# Minibinder mutations against a Streptomyces tetracycline repressor-like domain

The starting design is a helical minibinder of 94 residues, set against a Streptomyces tetracyclin repressor-like C-terminal domain-containing protein. All structures and binding outcomes here are computed predictions, and none is an assay measurement.

Target sequence: MVTYGRDEVSRGTVFLVGVLTAHIIGQQDGGGADRLDPLSDLIPAVIRKLPSFELADPAQVPMVTGVLMAAAMGMNTVAWRDQFGTIPPKEALAHNFVLWLLADLFDSLVEQPSATDLLMRETFNSMTAEPG

Starting design: SLEETLKEIEERAKKLKNPLAKKFVLKVIELLKTKSPKEFPKEVAKEIKEYKKEADEDDEEAEEALELVVDVLNVAIFRQYPPLMEYFLKYILN

Binder helix 3 lies against the target's Phe53, Leu93, Phe97 and Trp100. Helix 4 runs from target Pro89 to Trp100, with binder Asp71 forming a salt bridge to target Arg6. Helix 5 covers the target's N-terminal residues, Phe15, Leu16 and the stretch from Met120 to Met127.

Mutations are always in the binder, and each variant is compared with the parent, the best design so far.

## P41R and L73Y

With P41R and L73Y, predicted binding is about unchanged. Binder Arg41 keeps proline's contact with target Trp100 and trades Phe53 and Phe97 for a salt bridge to Asp104. Binder Tyr73 adds target Leu93 to leucine's partners, Asn96 and Phe97. The pose shifts, and gains and losses may cancel.

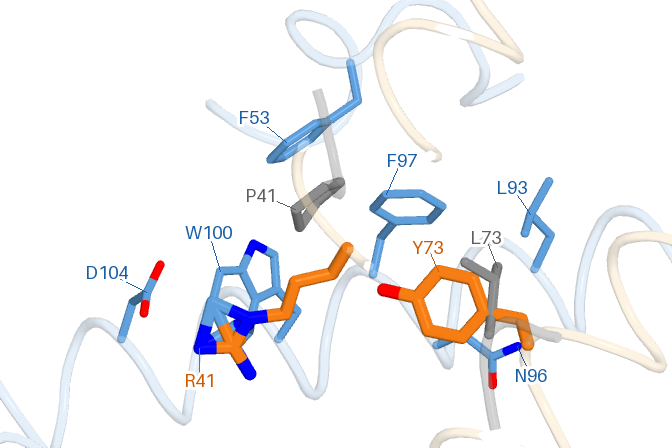
P41R and L73Y near target Phe97, Trp100 and Asp104, with old side chains gray, new ones orange and target residues blue. Only one of the repeated predictions is pictured each time, with dashes for its possible hydrogen bonds; the description keeps to bonds found in a majority of the models.

## V70T and I77L

This pair scores about level with the parent. Binder Thr70, more polar than valine, keeps target Ala92 but loses Leu93. Binder Leu77 keeps target Leu99 and exchanges Trp100 for Thr13 and Leu16 as the pose moves. The starting design remains the parent.

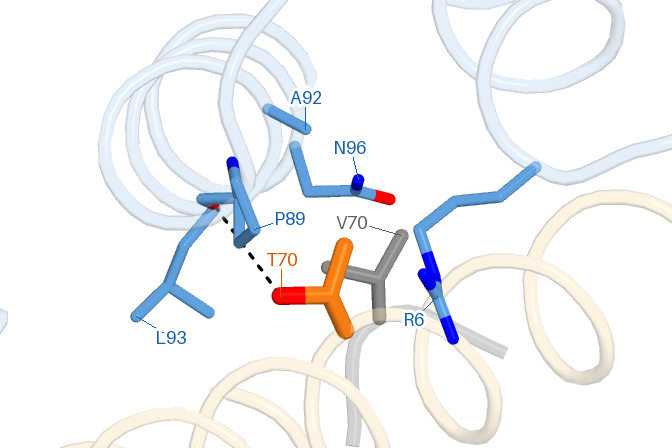
V70T beside target Pro89, Ala92 and Leu93.

## P41M, L84F and Y87E

Together these mutations weaken predicted binding. Binder Tyr87 spans target Phe15, Met120, Thr123, Phe124 and Met127, whereas Glu87 reaches only Phe124 and Thr128. In the shifted pose, binder Phe84 takes over part of that patch, and Met41 lacks proline's contact with target Phe53. A carboxylate on this greasy surface is a plausible cost, though it is not tested alone.

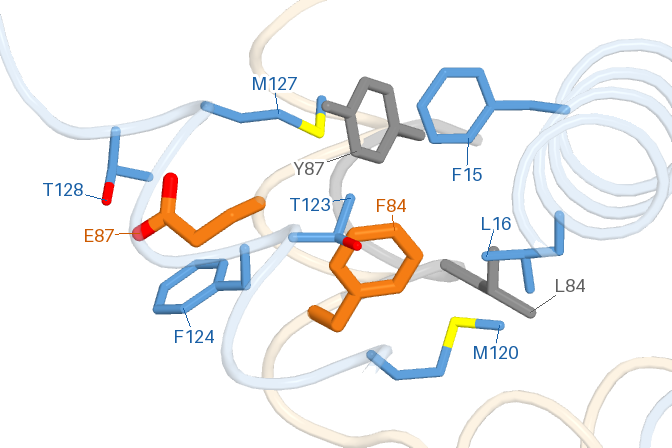
Y87E and L84F near target Phe15, Phe124 and Met127, with the old binder laid onto the new pose.

## K52M and I77L

The variant with K52M and I77L is superior by the score and becomes the parent. Binder Met52 gives up lysine's salt bridge to target Asp57 and packs against target Lys90, perhaps a more comfortable neighbor for an uncharged side chain. Binder Leu77 meets target Leu99 and Trp100 just as isoleucine does. The contacts change more at 52, but the credit cannot be divided.

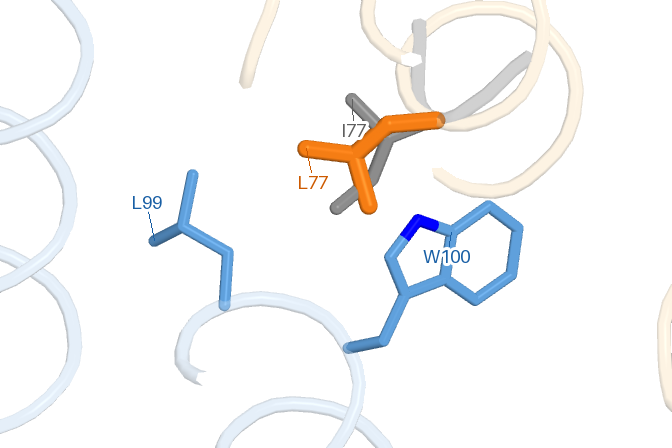
I77L against target Leu99 and Trp100.

## L73A, L77I and P84 from leucine (L84P)

Predicted binding is stronger with L73A, L77I and L84P, and all three carry forward. Binder Ala73 only grazes the target, where leucine rests on Asn96 and Phe97. The restored Ile77 adds target Asn96 to Leu99 and Trp100, and binder Pro84 reaches target Met120 and Phe124 as well as Leu16. The pose shifts, so the gain may come from how the helices settle together.

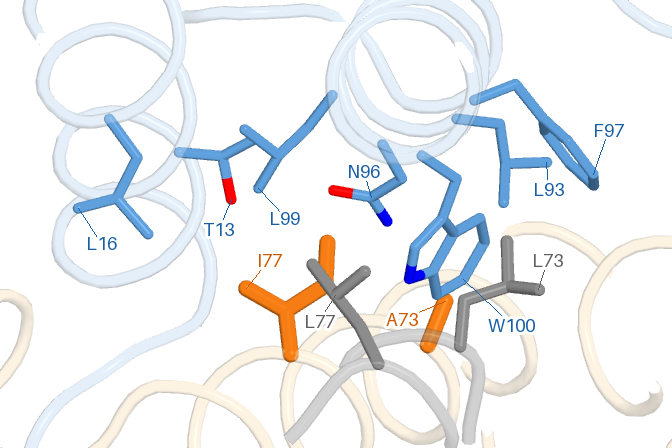
L77I and L73A near target Asn96, Phe97, Leu99 and Trp100.

## K49Q, E67M and V70M

This combination is inferior by the score. Binder Met67 keeps target Pro89 but loses glutamate's packing and backbone hydrogen bond with Arg6. Binder Met70 has the same partners as valine, and Gln49 drops a marginal contact with target Glu54. Removing an acid beside the target's arginine may be the cost.

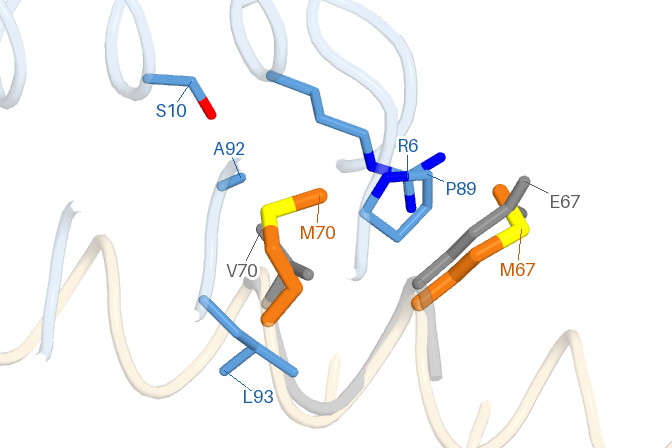
V70M and E67M near target Arg6, Pro89 and Leu93.

## P82L and P84L

P82L with P84L strengthens predicted binding, giving a new parent. Binder Leu84 keeps proline's contacts with target Leu16, Met120 and Phe124 and adds Phe15 and Thr123, a largely nonpolar patch suited to leucine. Binder residue 82 makes no lasting target contact in either form. Replacing the prolines may also help helix 5 settle, as binder Met85 now meets target Leu16 and binder Gln80 hydrogen-bonds to target Asp117.

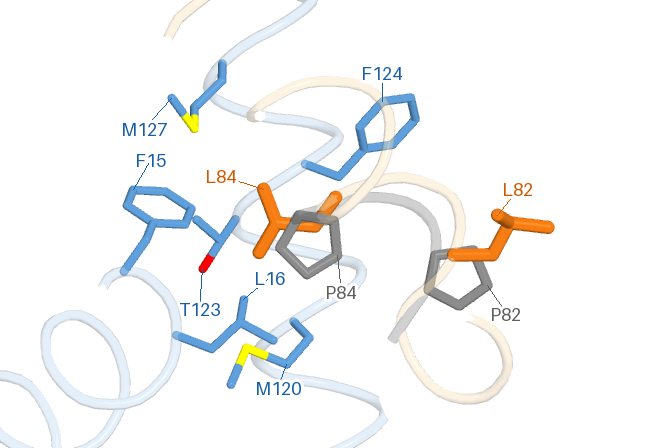
P84L and P82L, with target Phe15, Leu16, Met120 and Phe124.

## L66D, Q80W and K90E

Predicted binding is far weaker for this variant. Binder Asp66 all but loses leucine's packing on target Lys90. Binder Trp80 gives up the hydrogen bond to target Asp117 and only brushes that residue and Trp100. Binder residue 90 stays marginal beside target Tyr4. Helix 3 also loses contacts with target Leu93 and Phe97, so the damage appears widespread.

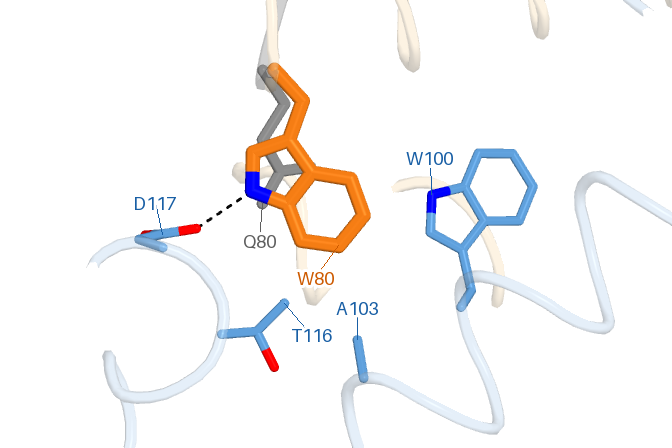
Q80W near target Trp100 and Asp117.

## P41F, K49A and L89M

The score hardly moves with these mutations. Binder Phe41 adds target Asn96 and Phe97 to Trp100, but binder Phe40 and Ile77 lose Trp100, suggesting that packing is merely redistributed. Binder Ala49 retreats from target Phe53, and Met89 matches leucine against target Tyr4, Glu8 and Val9. The parent stays.

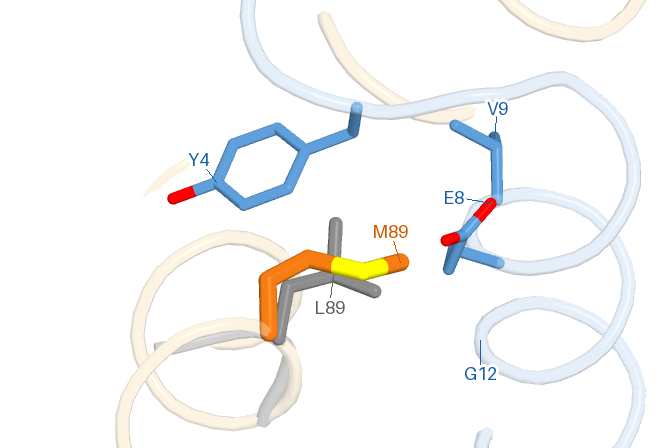
L89M beside target Tyr4, Glu8 and Val9.

## L2N, A45V and L89M

Predicted binding stays about where it is with this set. Binder residue 2 is off the interface either way, Val45 meets target Pro51 and Phe97 as alanine does, and Met89 again keeps leucine's partners. These modest nonpolar swaps seem tolerated, but none is kept.

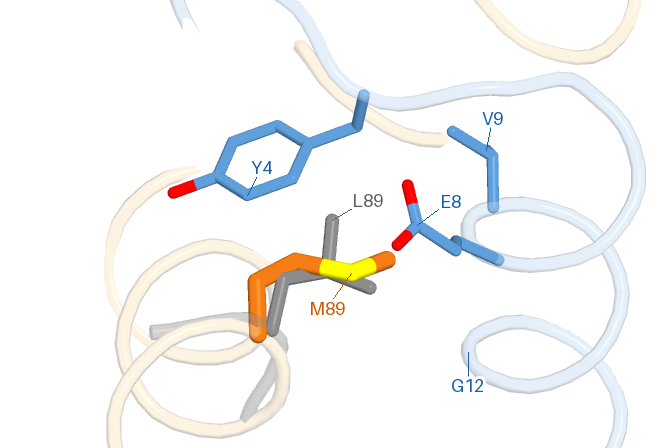
L89M with target Tyr4, Glu8, Val9 and Gly12.

## K49E and A73L

K49E with A73L is comparable to the parent by the score. Binder Glu49 exchanges packing on target Phe53 for a hydrogen bond to Ser52. Binder Leu73 adds target Asn96 and Phe97 to Trp100, while binder Asn74 loses its hydrogen bond to Asn96. Alanine stays, although this result argues against a strict need for a small residue here.

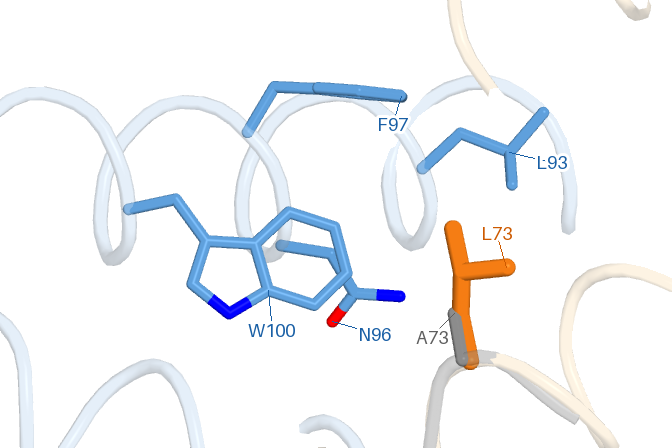
A73L near target Asn96, Phe97 and Trp100.

## N74D and L84N

These mutations give weaker predicted binding. Binder Asp74 preserves the contact with target Val9 and the hydrogen bond to Asn96, and adds Met1. Binder Asn84 retains only target Phe124 from leucine's broad patch. A short polar side chain probably covers that surface poorly, though the new charge at 74 could contribute.

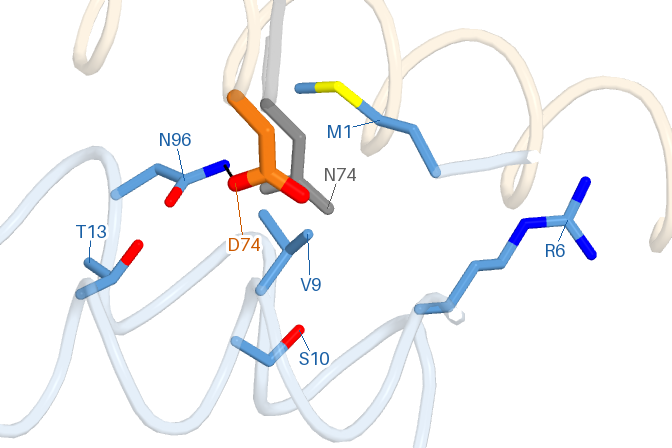
N74D near target Met1, Val9 and Asn96.

## T5E and Y87F

The score is essentially unchanged by T5E and Y87F, and the parent stands. Binder Glu5 picks up target Val2, where threonine has no steady partner. Binder Phe87 sits on target Phe124, Met127 and Thr128 just like tyrosine, suggesting that the hydroxyl is dispensable.

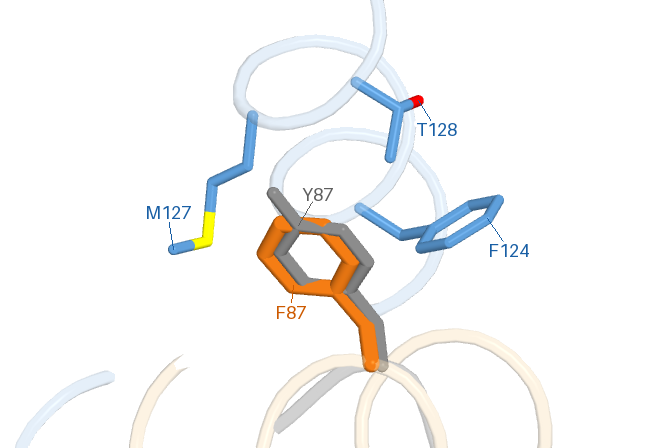
Y87F against target Phe124, Met127 and Thr128.

## L84G and F88Y

This variant is far inferior by the score. Binder Gly84 has no side chain to replace leucine's packing and makes only a backbone hydrogen bond to target Asp117. In a shifted pose, binder Tyr88 leaves phenylalanine's site among target Arg11, Gly12, Phe15 and Val78 for Phe124 and a hydrogen bond to Asn125. The new polar contacts apparently cannot make up for losing both hydrophobic anchors.

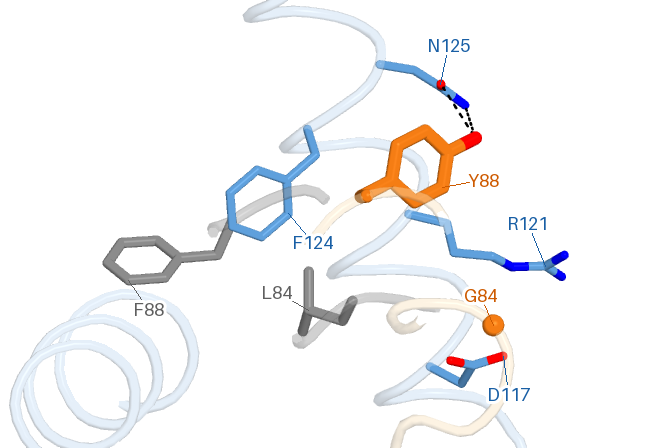
L84G and F88Y near target Asp117, Phe124 and Asn125, with the old binder laid onto the new pose.

## L66K and Y87F

Predicted binding holds roughly steady with this pair, which is not retained. Binder Lys66 loses leucine's contact with target Lys90, and binder Phe87 again reproduces tyrosine's packing. Lost packing at 66 is therefore unlikely by itself to explain the large drop in the variant containing L66D.

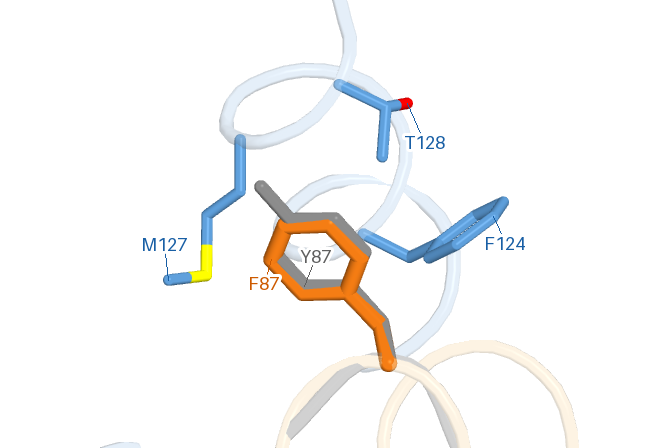
Y87F beside target Phe124, Met127 and Thr128.

## F40V and L89Y

F40V with L89Y makes predicted binding much weaker. Binder Val40 no longer reaches target Trp100, on which phenylalanine rests. Binder Tyr89 keeps target Tyr4, Glu8 and Val9 and adds hydrogen bonds to the backbone of the latter two. The lost aromatic contact may be responsible, but it also disappears harmlessly in the P41F variant, so tyrosine's bulk or altered packing within the binder could matter too.

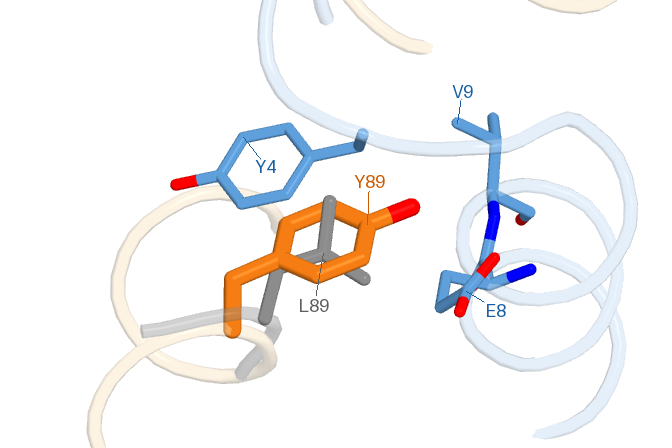
L89Y against target Tyr4, Glu8 and Val9.

## T5V and L89N

By the score, this pair is inferior to the parent. Binder Val5 only skims target Val2. Binder Asn89 loses leucine's contact with target Tyr4 and barely reaches Glu8 and Val9. Since methionine is tolerated at 89, the likely cost is lost nonpolar packing.

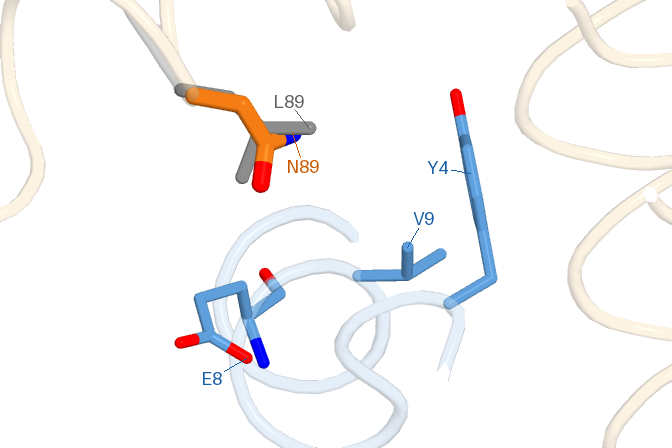
L89N near target Tyr4, Glu8 and Val9.

## The resulting design

The best design overall is the parent produced by P82L and P84L.

Final sequence: SLEETLKEIEERAKKLKNPLAKKFVLKVIELLKTKSPKEFPKEVAKEIKEYMKEADEDDEEAEEALELVVDVANVAIFRQYLPLMEYFLKYILN

It is far superior to the start by the score, and its interface is predicted with confidence. Its net mutations are K52M, L73A and P82L, since positions 77 and 84 return to their starting residues. None of these is tested alone.

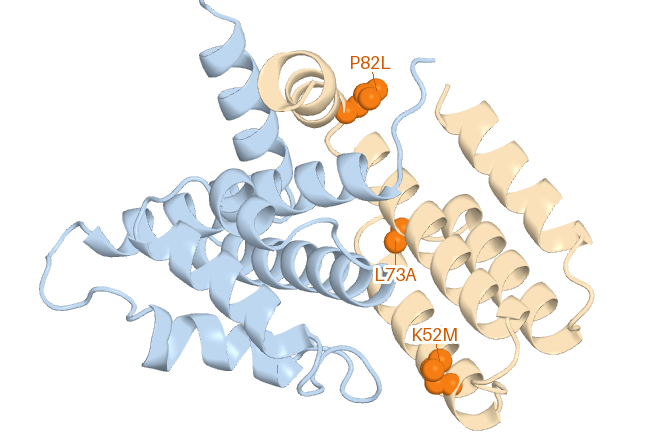
The whole final complex, with the target pale blue, the binder pale orange and side chains that differ from the start as orange spheres.

## What the target wants from a binder

The predictions favor hydrophobic coverage by binder helix 5. Leu84 covers target Phe15, Leu16, Met120 and Phe124, while Phe88 sits over target Gly12 and Phe15. Position 87 takes tyrosine or phenylalanine against target Phe124 and Met127, and position 89 takes leucine or methionine against target Tyr4 and Val9.

Binder helices 3 and 4 cover target Leu93, Phe97, Leu99 and Trp100 with nonpolar residues, including Phe40, Val44, Ile48, Val70 and Ile77. Positions 41, 49 and 73 accept varied side chains. Polar partners complete the modelled interface: binder Glu67 and Asp71 at target Arg6, Asn74 at target Asn96, Gln80 at target Asp117, and Lys38 at target Asp104 and Asp107.

The predictions disfavor variants with glycine or asparagine at binder position 84, glutamate at 87, tyrosine at 88, or asparagine or tyrosine at 89. The same holds for those replacing Phe40, Glu67 or Gln80, although each of these changes comes with other mutations. Overall, the predictions favor preserving fitted nonpolar packing over trading it for extra hydrogen bonds.